User: What surface does this nanobody cover on its target, a bacterial acylphosphatase?

The target sequence is: MTVRWLVRGRVQGVGFRYFVIRRAQAVGLAGWARNLPDGGVEVVARGTDDQLAALENALRVGPPRAEVTGVERQEVPDDPTLPKSFDIR

The starting nanobody is: EVQLVESGGGLVQPGGSLRLSCAASGGTLSNYAVGWFRQAPGKEREFVAAIDLGDGSTAYADSVKGRFTISADNSKNTAYLQMNSLKPEDTAVYYCAKDNPNYDDDWGQGTLVTVSS

Here is the predicted structure of the unmutated complex.
Amino acid sequence: MTVRWLVRGRVQGVGFRYFVIRRAQAVGLAGWARNLPDGGVEVVARGTDDQLAALENALRVGPPRAEVTGVERQEVPDDPTLPKSFDIR
Amino acid sequence: EVQLVESGGGLVQPGGSLRLSCAASGGTLSNYAVGWFRQAPGKEREFVAAIDLGDGSTAYADSVKGRFTISADNSKNTAYLQMNSLKPEDTAVYYCAKDNPNYDDDWGQGTLVTVSS
Repeated sequence: MTVRWLVRGRVQGVGFRYFVIRRAQAVGLAGWARNLPDGGVEVVARGTDDQLAALENALRVGPPRAEVTGVERQEVPDDPTLPKSFDIR
Repeated sequence: EVQLVESGGGLVQPGGSLRLSCAASGGTLSNYAVGWFRQAPGKEREFVAAIDLGDGSTAYADSVKGRFTISADNSKNTAYLQMNSLKPEDTAVYYCAKDNPNYDDDWGQGTLVTVSS
């Protein structure tokens, strides 16, 4: 299953994308994270429901310097071009 | 504001080793996550490794796991990338960066690593 999250808040410049890679690797998710022009962070991941739930819980917390105010979830079609590992864009 | 400068690049033979440095100035590195990235000619920049100095956790790209080690020395205000078992495909300009302060990344000049016979 592939999920896209939009993370809102004070989430750029606080190590958020590095935090996401560490958490995604710990649970075995493939995907990527990137900063958006509007100040948010976009995260896309493919995995099991349990793996995706674990990452989503981590996104709602963020690293210590982040202030997450919202996490929007959207299920998206599987994309065969997703990396086999987790990347930063 | 903390600024990072890369150094330690050079020419090395396949199978060789090299240690890159990411020196911080204008503040302490201890409050940041630091990442290494690289860009080969004609390719997009890619993630290599990161260390969070707050809790010491690390992450590595699959292509470098087992060969590269990221570390930091707070007394020298510097992060390091130890690169072992180097391959020609590791040839690139290597950049270090702290957590992105906005949606655009700030990139320095980098340090060139060439792996060739």

Reply: It covers the target's loop from Gln12 to Gly15 and the adjoining helix bearing Arg17, Tyr18, Ile21, Arg22 and Gln25, and reaches Asn35, Pro37, Arg65 and Ile88. Numbering is sequential along each chain, not by an antibody scheme. All structures and binding outcomes here come from a model, and none is measured.

User: The first step is Gly35Ile, in the binder's CDR1. The glycine only grazes the target's Tyr18. What happens?

Reply: Predicted affinity is far lower, and the model finds no reliable pose. There may be no room for a branched side chain beside Tyr18.

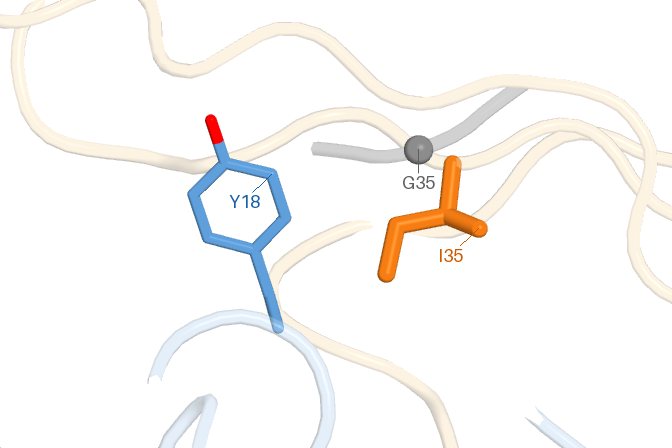
Gly35Ile near the target's Tyr18, with the old side chain in gray, the new one in orange and target residues in blue. Dashes in these pictures mark polar contacts in a single prediction; the text counts only contacts that most of the models share.

User: What about Asp99Met in CDR3? The aspartate rests against the target's Gly13 and Gly15 and hydrogen-bonds to the backbone of Val14.

Reply: This variant is much less likely to bind, by the model, and has no dependable placement. Methionine probably cannot stand in for a carboxylate that accepts a hydrogen bond from the loop.

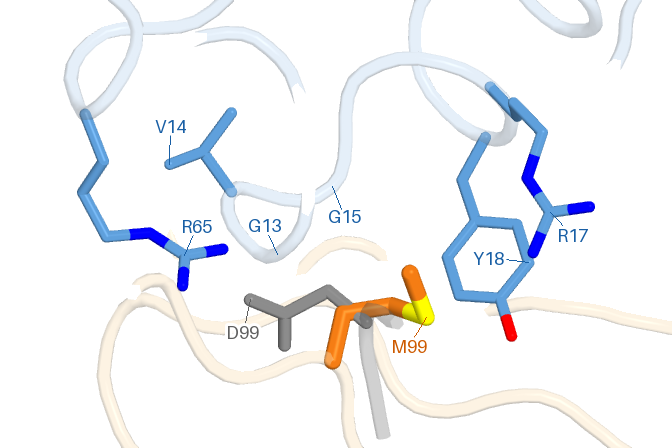
Asp99Met with the target's Gly13, Val14, Gly15 and Arg17.

User: Next door is Asn100Phe. The asparagine shares a backbone-to-backbone hydrogen bond with the target's Gly13.

Reply: It is predicted to bind far worse, with no trustworthy pose. Phenylalanine has the same backbone groups, so that bond alone does not explain the result. The ring may crowd or reshape CDR3.

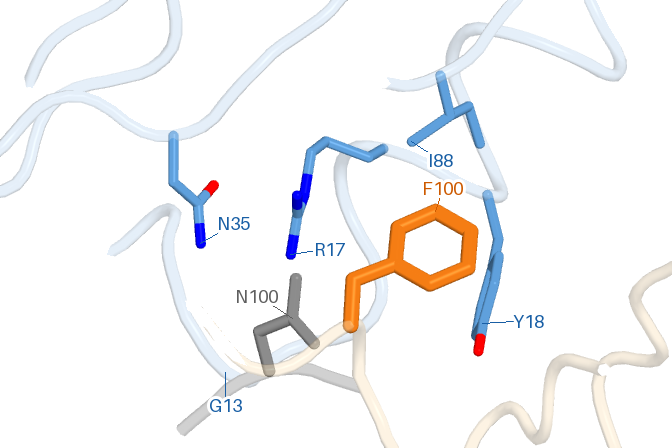
Asn100Phe with the target's Gly13, Arg17, Tyr18 and Asn35.

User: How does Ala33Gln/Thr58Glu/Ala59Tyr fare? Ala33 in CDR1 sits against the target's Tyr18. In CDR2, Thr58 brushes its Arg22 and Ala59 leans on it.

Reply: Modelled affinity is much lower, and the binder's position becomes uncertain. Enlarging both alanines could obstruct the helix, but no single substitution can be blamed.

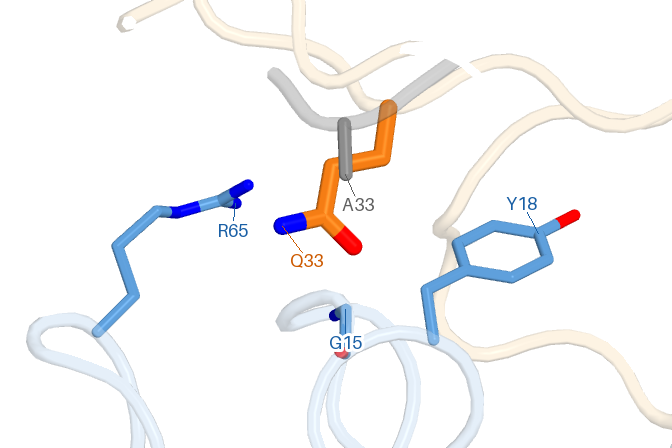
Ala33Gln with the target's Gly15, Tyr18 and Arg65.

User: And Asp99Phe/Asn102Asp/Tyr103Phe, all in CDR3? Asp99 holds the target's glycine loop, Asn102 has a backbone hydrogen bond with its Asn35, and Tyr103 has one with Gln12 while touching Pro37.

Reply: By the model, this is far less likely to bind, and no convincing complex forms. Losing Asp99 may be enough, leaving the other two effects unknown.

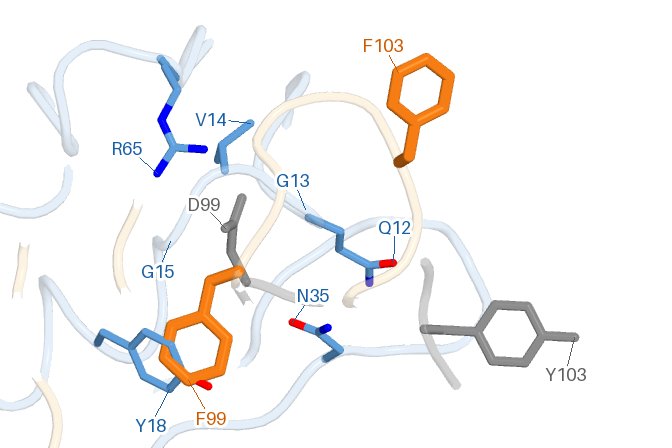
Asp99Phe and Tyr103Phe with the target's Gln12 to Gly15 and Asn35.

User: What does Asp99Leu do alone, at that same contact with the target's Gly13, Val14 and Gly15?

Reply: Predicted binding is far worse, without a settled pose. Leucine resembles aspartate in shape, which suggests that the site needs the charge or the hydrogen bonding.

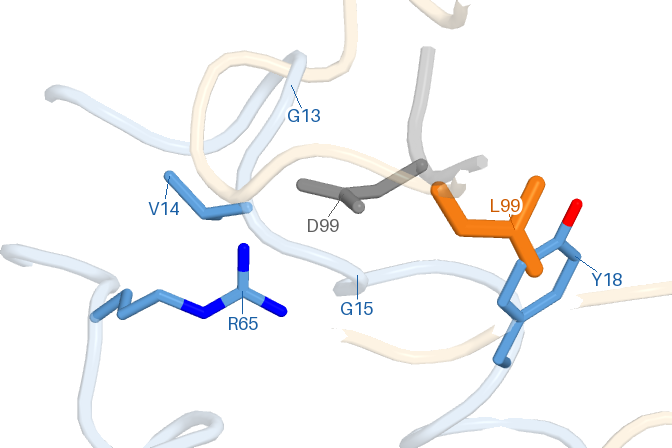
Asp99Leu with the target's Gly13, Val14, Gly15 and Tyr18.

User: Ala97Leu lies at the base of CDR3, where alanine makes slight contact with the target's Tyr18.

Reply: Predicted affinity is about the same. Leu97 has a backbone hydrogen bond with Tyr18, and the extra bulk seems tolerated without paying off. The starting design remains the current lead.

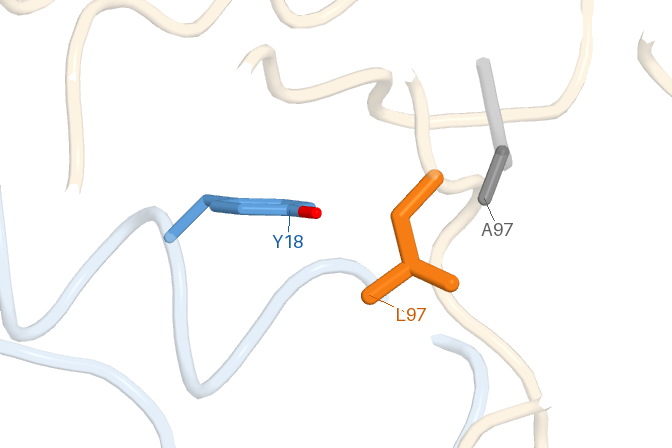
Ala97Leu beside the target's Tyr18.

User: Now Ser57Gln/Asp99His/Asn100Leu. Ser57 in CDR2 touches and hydrogen-bonds to the target's Arg22, while Asp99 and Asn100 bond to the glycine loop's backbone.

Reply: The variant is predicted to bind much worse, and the model cannot place it with confidence. That fits a need for Asp99, although the other substitutions may contribute.

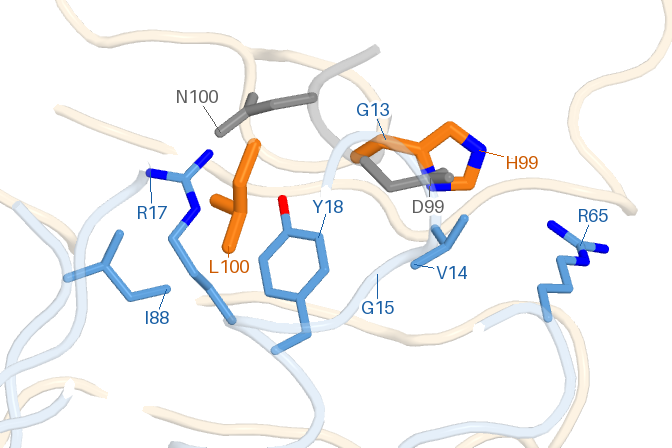
Asp99His and Asn100Leu with the target's Gly13 to Gly15, Arg17 and Tyr18.

User: What of Ala33Val/Asn102Gly/Asp105Gln? Ala33 touches the target's Tyr18, Asn102's backbone bonds to its Asn35, and Asp105 in CDR3 forms a salt bridge with Arg17.

Reply: This one is more likely to bind, by the model, and becomes the current lead. Val33 still meets Tyr18, and Gly102's backbone bonds to both Gln12 and Asn35. Gln105 has no lasting target contact, and Ser57 stops packing against Arg22, though it keeps its hydrogen bond. Valine's larger nonpolar surface or glycine's flexibility could help, but this step cannot separate them.

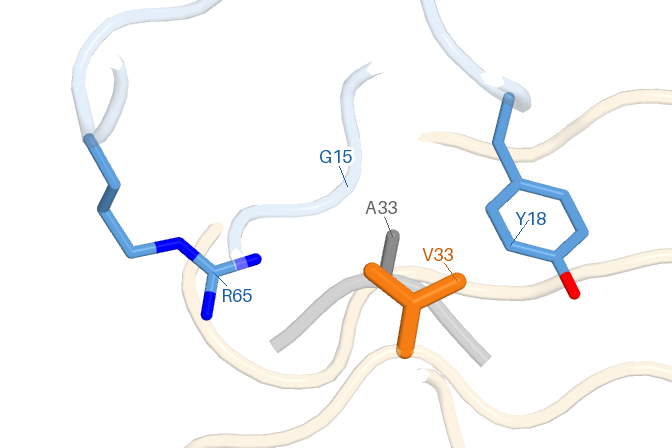
Ala33Val with the target's Gly15, Tyr18 and Arg65.

User: Then Tyr103Gly. In the current lead, the tyrosine hydrogen-bonds to the target's Arg34 and lies against Leu36 and Pro37.

Reply: Predicted affinity is higher, so this substitution is carried forward. Gly103 merely skims Asn35, so contacts do not account for the gain. A second glycine may let CDR3 settle with less strain.

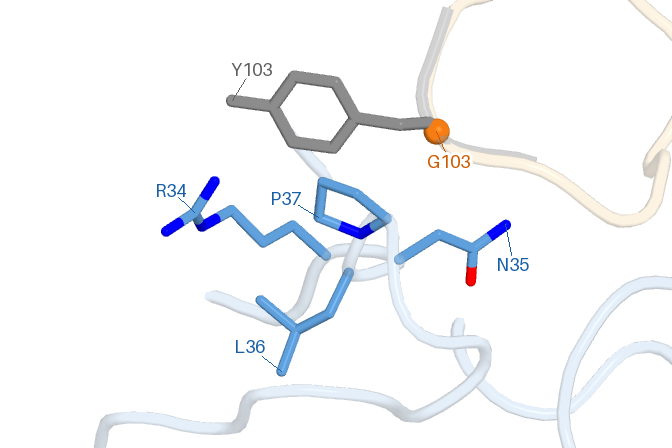
Tyr103Gly with the target's Arg34, Asn35, Leu36 and Pro37.

User: What about Gly102Asn, restoring the original residue? The glycine's backbone bonds to the target's Gln12 and Asn35.

Reply: It is predicted to bind far worse than the current lead. Asn102 hardly reaches Gln12, and both bonds disappear, as does a backbone bond from the binder's Asn100 to Asn35. The loop may rely on a conformation that glycine adopts most easily.

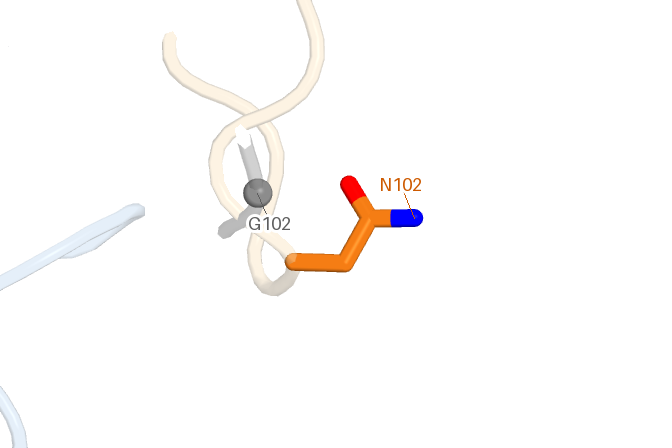
Gly102Asn, with no target residue near enough to be drawn.

User: How about Val33Ser, where valine presses on the target's Tyr18?

Reply: Binding is much less likely, by the model. Ser33 still touches Tyr18, but the pose shifts. The binder's framework Phe47 trades Tyr18, Asp87 and Ile88 for Gln25, its Arg45 pairs with Asp87, and Ala97 gains a backbone bond with Tyr18. Small, polar serine is probably a poorer partner for the aromatic ring.

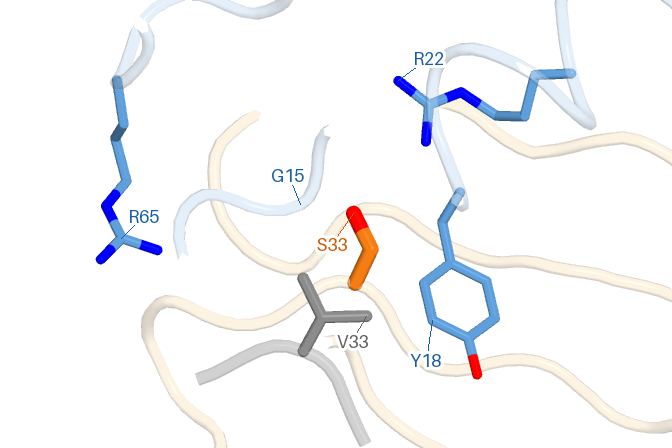
Val33Ser with the target's Gly15, Tyr18, Arg22 and Arg65.

User: Consider Val33Asp/Ser57Asp/Asp99Lys. Val33 meets the target's Tyr18 and Ser57 bonds to Arg22. Asp99 now touches Gly13 and Tyr18, bonds to Gly15's backbone and forms a salt bridge with Arg17.

Reply: Computed affinity is far lower, and no credible pose emerges. Lys99 would bring positive charge near Arg17, and Asp33 would put a charge against Tyr18. Either could hurt, but they are not tested separately.

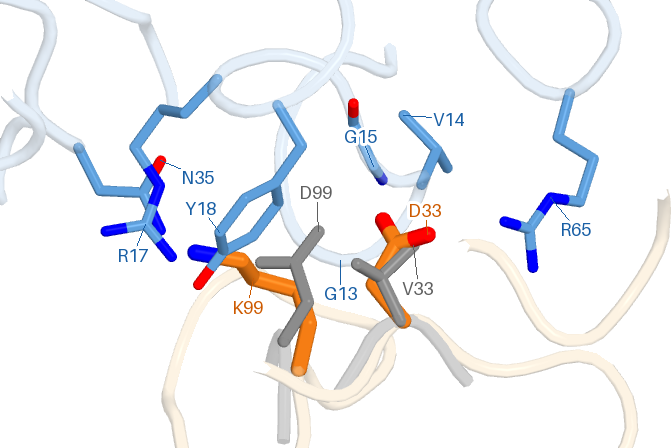
Asp99Lys and Val33Asp with the target's Gly13 to Gly15, Arg17 and Tyr18.

User: And Gly102Arg, at the glycine whose backbone bonds to the target's Gln12 and Asn35?

Reply: The model predicts worse binding. Arg102 loses both bonds and just grazes Gln12, while the binder's Asn100 switches its backbone bond from Asn35 to Gly13. The penalty is smaller than asparagine's, so size alone seems not to be the cause.

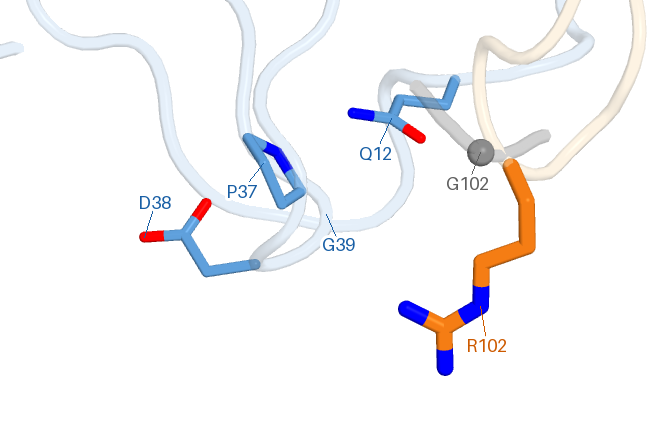
Gly102Arg with the target's Gln12, Pro37, Asp38 and Gly39.

User: What does Gly102Ser do in place of that same glycine?

Reply: Predicted affinity is much lower. Ser102 keeps only a faint contact with the target's Gln12. In the binder, Phe37 loses Ile88 and Phe47 loses its bond with Asp87, though Ser57 regains packing on Arg22. Since even a small side chain costs so much, glycine's backbone freedom is probably what counts.

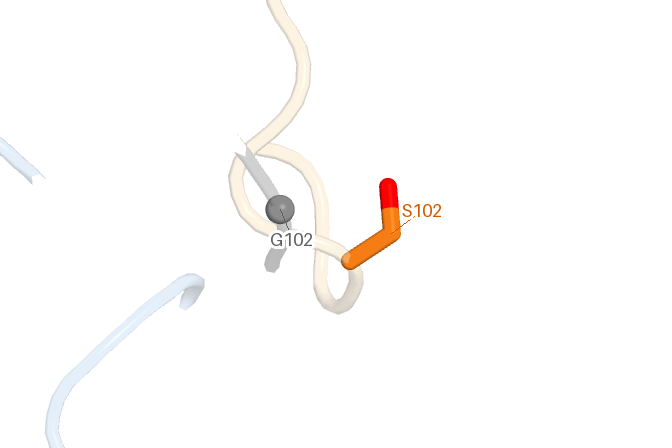
Gly102Ser, with no target residue within drawing range.

User: Next is Val33Ile/Ala59Gly/Pro101Tyr. Val33 contacts the target's Tyr18, Ala59 its Arg22, and Pro101 in CDR3 its Gly13.

Reply: The combination is far less likely to bind, by the model, and its placement is unreliable. Replacing proline could disturb CDR3, but crowding by isoleucine or loss of alanine's methyl group could also matter.

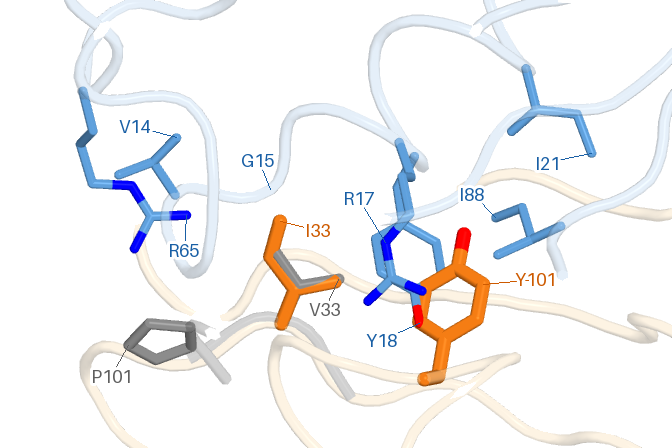
Pro101Tyr and Val33Ile with the target's Val14, Gly15, Arg17 and Tyr18.

User: What about Gln105Asp, which restores the starting residue? The glutamine has no persistent contact with the target.

Reply: It is predicted to bind far better and becomes the current lead. Asp105 forms a salt bridge with the target's Arg17 and a hydrogen bond with Tyr18. The pose shifts: the binder's Val33 gains Val14, Phe37 gains Ile21 and Glu44 gains Pro83, while Phe47 leaves Tyr18, Asp87 and Ile88. Charge pairing probably drives the gain, which suggests that the earlier triple substitution advanced despite Asp105Gln.

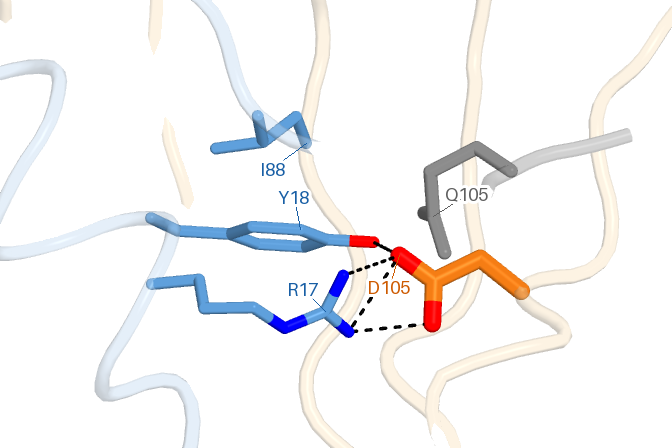
Gln105Asp with the target's Arg17, Tyr18 and Ile88.

User: Which design is best overall?

Reply: This latest one, which differs from the start by Ala33Val/Asn102Gly/Tyr103Gly. Its predicted affinity is far higher than the starting design's, and its interface is modelled with confidence.

Its sequence is: EVQLVESGGGLVQPGGSLRLSCAASGGTLSNYVVGWFRQAPGKEREFVAAIDLGDGSTAYADSVKGRFTISADNSKNTAYLQMNSLKPEDTAVYYCAKDNPGGDDDWGQGTLVTVSS

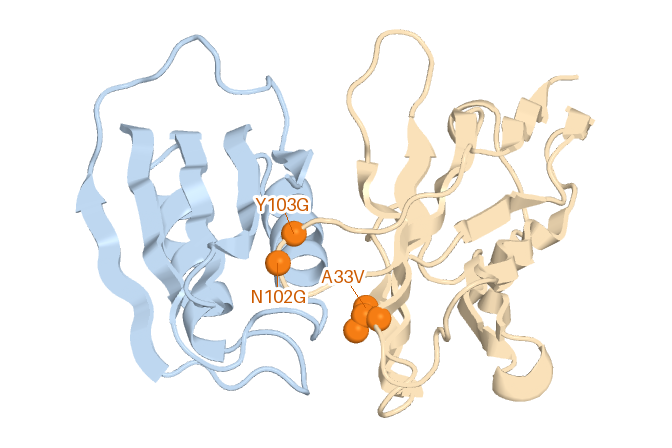
The final complex, with the target in pale blue, the binder in pale orange and side chains that differ from the start as orange spheres.

User: So what does this target want from a binder?

Reply: The predictions favor aspartates at binder positions 99 and 105. Both pair with the target's Arg17, and Asp99 also bonds to the backbone of Val14 and Gly15. They favor a compact nonpolar valine at 33, against Val14, Gly15 and Tyr18, and glycines at 102 and 103, probably so that CDR3 can fit beside Gln12 and Asn35.

The binder's framework supports this core. Phe37, Phe47 and Trp107 together cover the target's Tyr18, Ile21, Arg22 and Ile88, Glu44 meets Pro83 to Ser85, and Arg45 pairs with Asp87. In CDR2, Asp52 pairs with Arg65. None of these binder positions is varied, so their preferences are untested, as is the effect of the binder's Lys65 lying near the like-charged Arg22.

The predictions argue against replacing either aspartate, adding a side chain at 102, or putting serine at 33, isoleucine at 35 or phenylalanine at 100.